# Mutations in a nanobody modelled against a Chlamydomonas Post-SET domain-containing protein

The starting nanobody covered a partly helical, partly looped surface, rich in charged side chains, on a Post-SET domain-containing protein from Chlamydomonas. All structures and outcomes described here came from computation rather than experiment.

Target sequence: MIQNFGASEVLAQPNYLTMQTGPDSHIVLEPAYLLNINHSCAPNTFWNTATMQFEALEEVAAGAELTFFYPSTEWDMETPFDCRCGAAACLGRIAGAKHLCDQQFARYRFNQHILDARARAQAM

Starting nanobody: EVQLQASGGGLVQPGGSLRLSCAASGIDFSDAAFSWYRQAPGKQREVVATINYLGVTIYQDSVEGRFTISRDMAKNTVYLQMNSLKPEDTAVYFCNAIDFSRANKEYWGQGTQVTVSS

The covered patch comprised the target's helical residues D102, Q103, A106, R107 and L115 and its loop residues Y108, R109 and F110. Numbering is sequential along each chain and follows no antibody scheme. Each trial mutated the best binder so far, called the working design, and was compared with it.

## 1. I58M

I58M, in CDR2, gave a poorer predicted binder than the starting design. The isoleucine had rested against target D102 and A106, whereas the mutant could not be placed reliably. A longer, more flexible side chain may have fitted this helical surface less well.

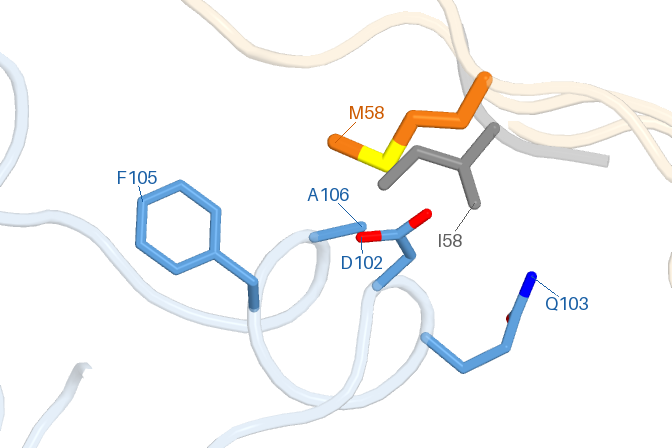
I58M near target D102, Q103 and A106, with the old side chain gray, the new one orange and target residues blue. These views use one predicted model apiece and draw its polar contacts as dashes; the discussion ignores those that don't recur across predictions.

## 2. E106V

The CDR3 mutation E106V scored below the working design. The glutamate had formed a salt bridge with target R107, and no dependable binding mode was found without it. Valine offers neither charge nor hydrogen bonds to an arginine, which probably explains the decline.

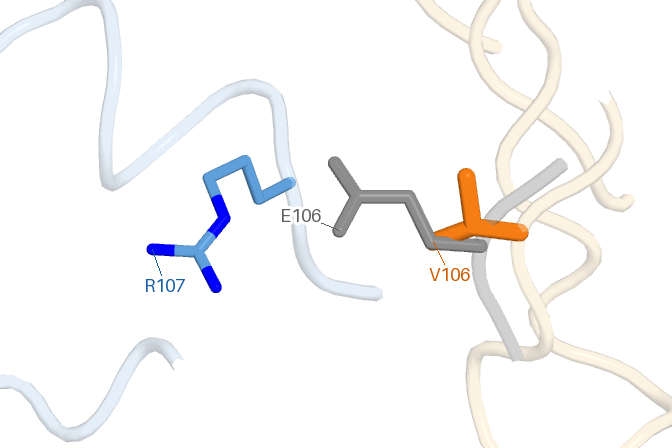
E106V beside target R107.

## 3. F100W

With F100W in CDR3, the nanobody was a poorer predicted binder. The phenylalanine had lain against target R107, Y108 and R109. Tryptophan preserved aromatic character but left the complex uncertain, suggesting that its larger ring system was hard to accommodate.

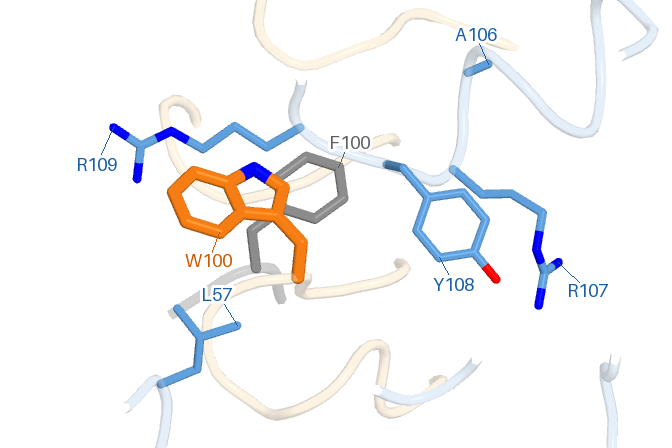
F100W with target R107, Y108 and R109.

## 4. S101D

S101D, in CDR3, scored about level with the working design and was not retained. The serine had only grazed target L57 and E58, while the aspartate formed a salt bridge with target R109. Repulsion from nearby E58, or the cost of shedding water, may have offset the new ion pair.

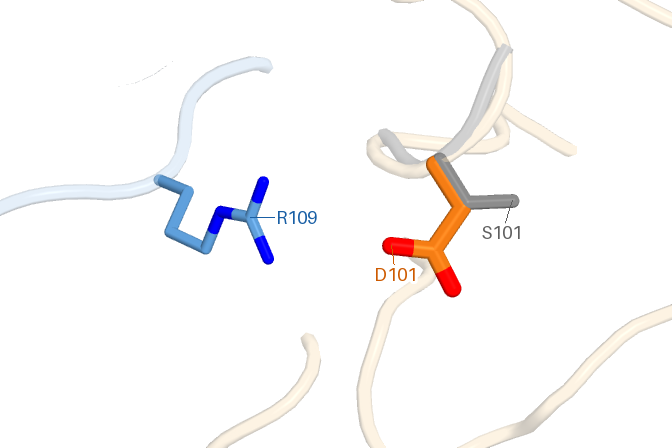
S101D beside target R109.

## 5. A103L

The CDR3 mutation A103L produced a poorer predicted binder. The alanine had been at the edge of contact with target A42, P43, N44, L57 and E58, and the leucine variant had no reliable placement. A branched hydrocarbon may have been ill suited to the polar groups of these loops.

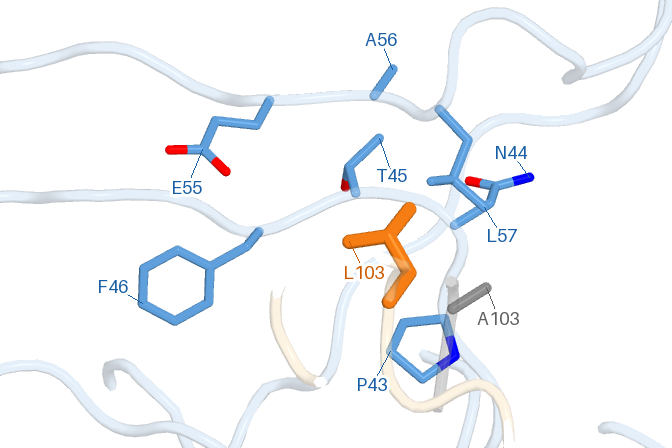
A103L near target P43, N44 and L57.

## 6. A33L+F100W

A33L in CDR1 and F100W in CDR3 together scored below the working design. Binder A33 had brushed target A106, and F100 had covered target R107 through R109. The double mutant's position was uncertain. Because F100W had already been unfavorable alone, this trial revealed little about the leucine.

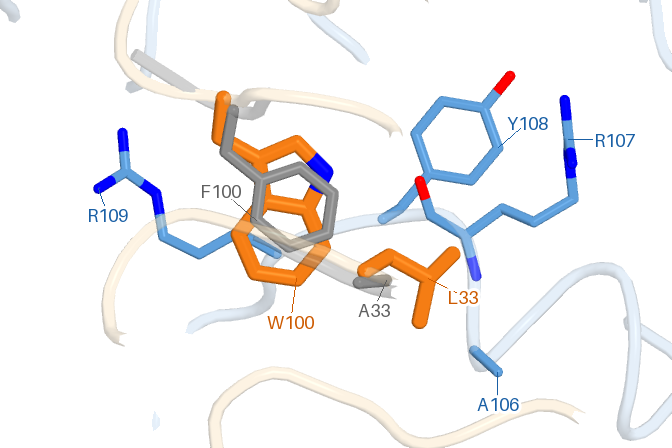
A33L+F100W laid onto the earlier design's pose, with target A106, R107, Y108 and R109.

## 7. N96Y+R102H

The CDR3 pair N96Y+R102H yielded a poorer predicted binder. Binder N96 had made marginal contact with target R107, as had binder R102 with target E58, and the variant could not be modelled convincingly. Added bulk near the target's arginine or reduced positive charge near its glutamate could have been responsible.

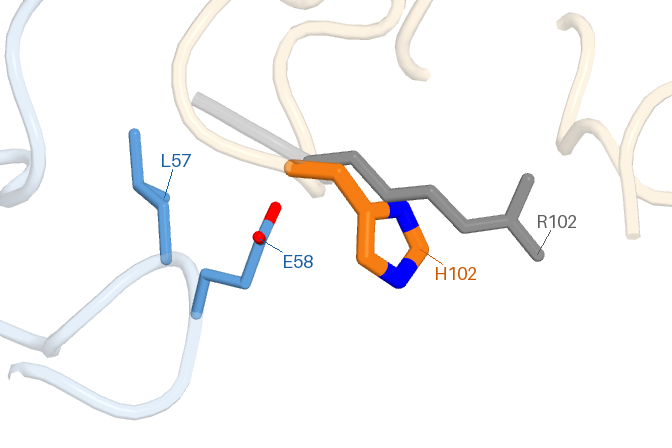
R102H near target L57 and E58.

## 8. I98L

I98L, in CDR3, scored below the working design. The isoleucine had packed against target R107, but the leucine variant lacked a trustworthy binding mode. Since these residues are isomers, side-chain shape or backbone preference probably mattered more than hydrophobicity.

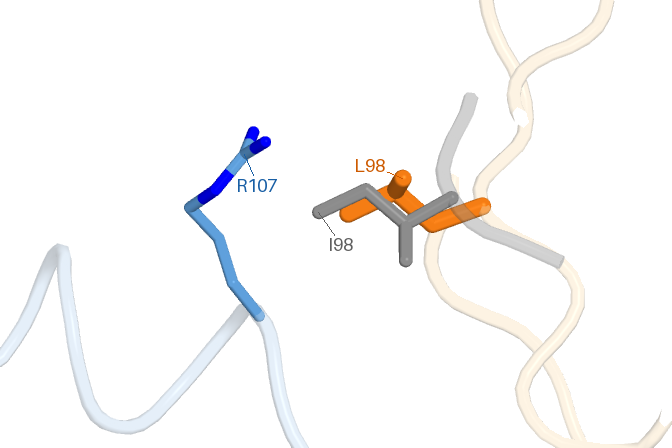
I98L beside target R107.

## 9. Y53L

Y53L in CDR2 made the nanobody a poorer predicted binder. The tyrosine had lain against target R109 and hydrogen-bonded to the backbone of target F110. Leucine has neither a flat ring nor a hydroxyl, a plausible reason why the mutant found no clear placement.

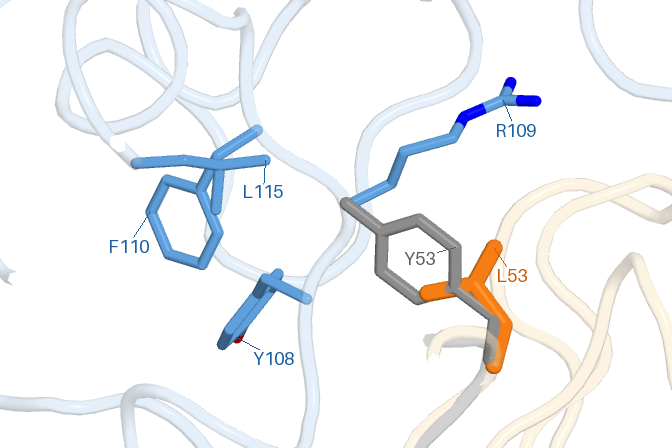
Y53L laid onto the earlier design's pose, with target R109 and F110.

## 10. I58V+A103Q

I58V in CDR2 combined with A103Q in CDR3 gave a better predicted binder, which became the working design. Binder V58 kept the isoleucine's contact with target D102 and exchanged target A106 for target Q103.

Where alanine had scarcely reached the target, binder Q103 packed against P43, N44 and V60 and hydrogen-bonded to the backbone of E58 and E59. Binder R102 also gained a salt bridge with target E59. An amide can satisfy exposed backbone groups as leucine cannot, but neither mutation was tested alone, so the gain belonged to the pair.

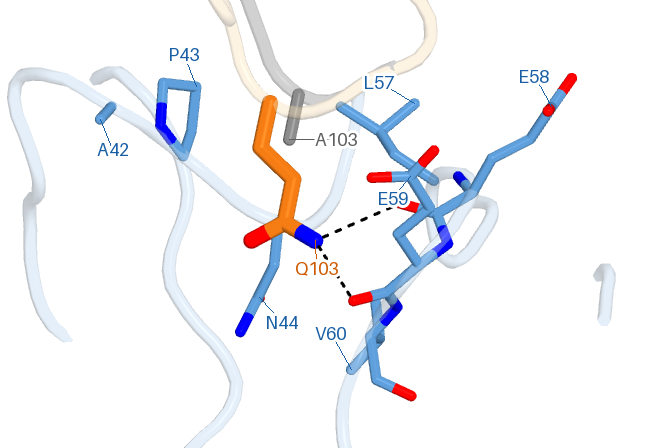
A103Q among target P43, N44, E58, E59 and V60.

## 11. A33L

On its own, the CDR1 mutation A33L scored far below the new working design. The alanine had lightly touched target A106 and R107, and the mutant complex was unreliable. That light contact apparently did not mean there was room for leucine.

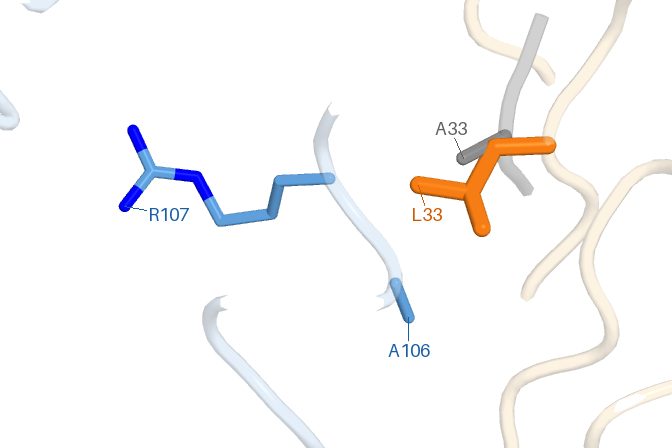
A33L beside target A106 and R107.

## 12. K105L

K105L, in CDR3, gave a much poorer predicted binder. The lysine had only skimmed target E59, yet its replacement left no credible binding mode. So slight a contact did not explain the loss, although longer-range attraction to the acidic loop may have contributed.

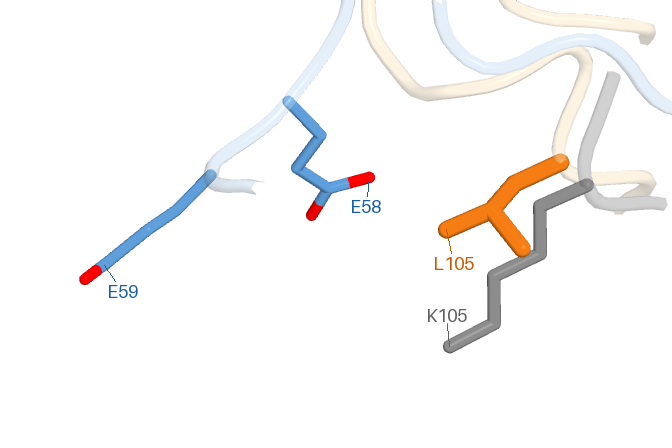
K105L near target E58 and E59.

## 13. A33I

The CDR1 variant A33I scored well below the working design. The alanine's faint contacts with target A106 and R107 again gave way to an uncertain complex. Both leucine and isoleucine had now been unfavorable here, pointing to limited space against the helix.

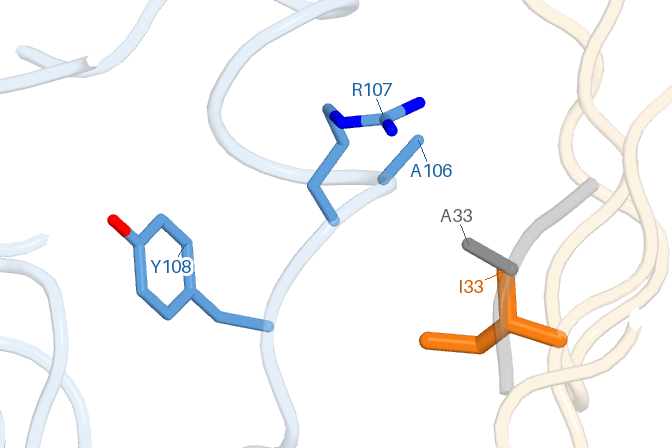
A33I with target A106, R107 and Y108.

## 14. I98W

With I98W in CDR3, the nanobody was a far poorer predicted binder. Tryptophan can stack on arginine, but no reliable arrangement replaced the isoleucine's packing against target R107. Together with I98L, this suggested a preference for isoleucine's compact, β-branched shape.

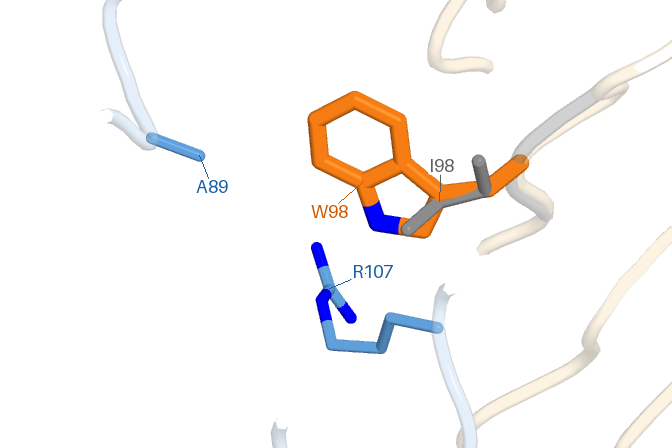
I98W laid onto the earlier design's pose, with target A89 and R107.

## 15. N52S

N52S, in CDR2, scored far above the working design and was carried forward. Serine packed against target A106, just as asparagine had. Elsewhere, binder S35 and N96 gained hydrogen bonds to target R107, while binder N104 lost its bond to that residue's backbone. The smaller side chain may have let the nanobody settle differently around R107, since its own contact did not account for the gain.

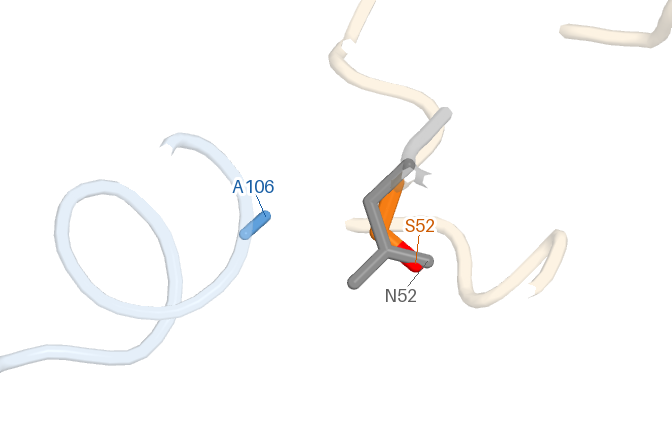
N52S beside target A106.

## 16. Y53R+E106V

Y53R in CDR2 together with E106V in CDR3 produced a much poorer predicted binder. Binder Y53 had engaged target R109 and the F110 backbone, and binder E106 had paired with target R107. The variant, which had no dependable placement, put a positive charge near one arginine and withdrew a negative charge from another. E106V had been unfavorable alone, so the share due to Y53R was unclear.

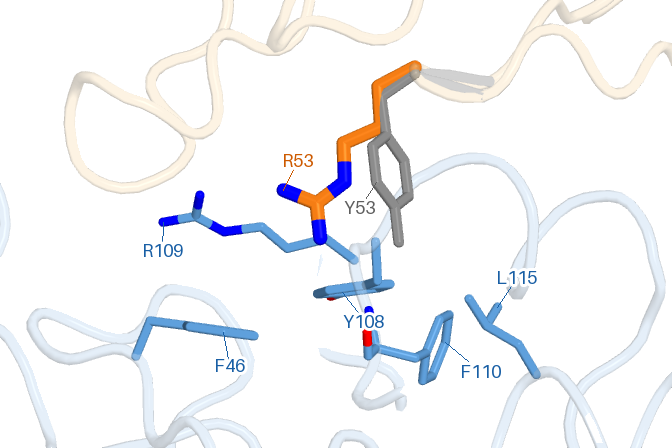
Y53R laid onto the earlier design's pose, with target Y108, R109 and F110.

## 17. S101R

The CDR3 mutation S101R gave a better predicted binder and was adopted into the working design. Arginine preserved the serine's backbone-to-backbone hydrogen bond with target E58 and added salt bridges with target E55 and E58. These seemingly outweighed its proximity to the like-charged target R109. Aspartate, tried in an earlier background, had paired with R109 to no net benefit, suggesting that the glutamates were the more useful partners.

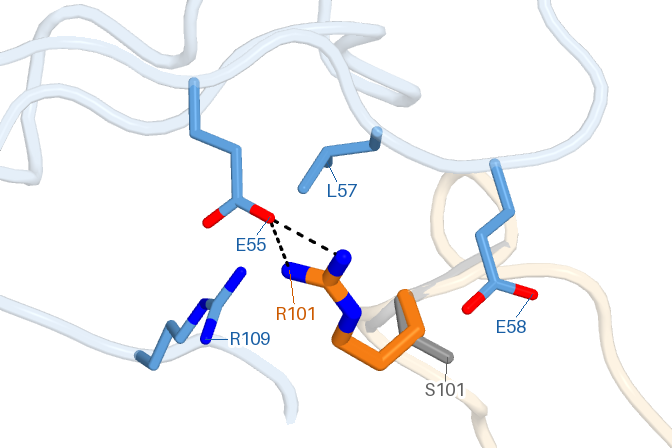
S101R among target E55, L57, E58 and R109.

## 18. R102N

R102N, in CDR3, scored far below the working design. The arginine had formed salt bridges with target E58 and E59 and packed against E59, whereas asparagine hardly reached E58. Binder R101 also lost its salt bridge and backbone hydrogen bond with target E58. Binder Q103 lost its bond to the E58 backbone, though it gained another hydrogen bond to that residue and a contact with target A42. The long, charged side chain thus appeared to hold its neighbors against the acidic loop.

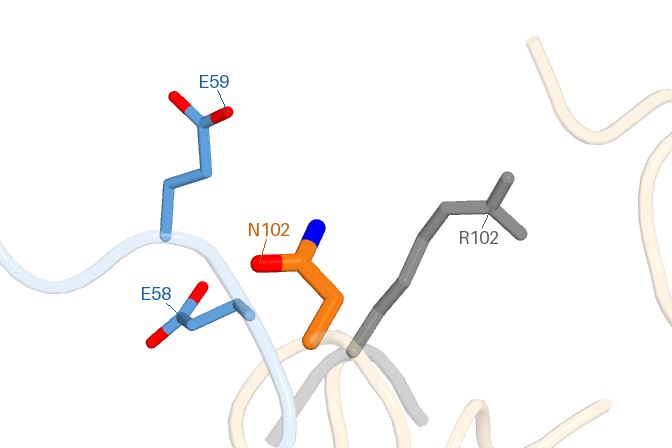
R102N beside target E58 and E59.

## The final design

The best design, from trial 17, carried N52S+I58V+S101R+A103Q. It was a far better predicted binder than the starting nanobody, and its interface was modelled with confidence.

Final nanobody: EVQLQASGGGLVQPGGSLRLSCAASGIDFSDAAFSWYRQAPGKQREVVATISYLGVTVYQDSVEGRFTISRDMAKNTVYLQMNSLKPEDTAVYFCNAIDFRRQNKEYWGQGTQVTVSS

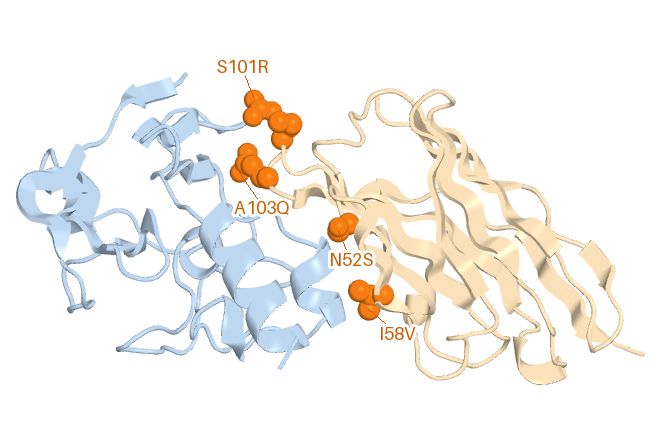
The whole final complex, with the target pale blue, the binder pale orange and side chains that differ from the start shown as orange spheres.

## What the predictions favored on this target

The predictions favored opposite charges on two neighboring target patches. On the basic patch, target R107 was held by a salt bridge from binder E106, a hydrogen bond from framework Y37 and packing from I98 and F100. Target R109 paired with binder D31 and lay against F100 and Y53, the latter also bonding to the target's F110 backbone. On the acidic patch, target E55, E58 and E59 were best met by arginines at binder positions 101 and 102. Glutamine at binder position 103, introduced alongside valine at 58, supplied hydrogen bonds to the target's loop backbone.

Facing the target helix that bears A106, the models preferred compact binder side chains: alanine at 33, serine at 52, and valine or isoleucine at 58. They disfavored added bulk at 33, 98 and 100, leucine at 53, 98 or 103, and loss of charge at 102, 105 or 106. Light contact was a poor guide to spare room, and an extra salt bridge did not by itself ensure a better predicted binder.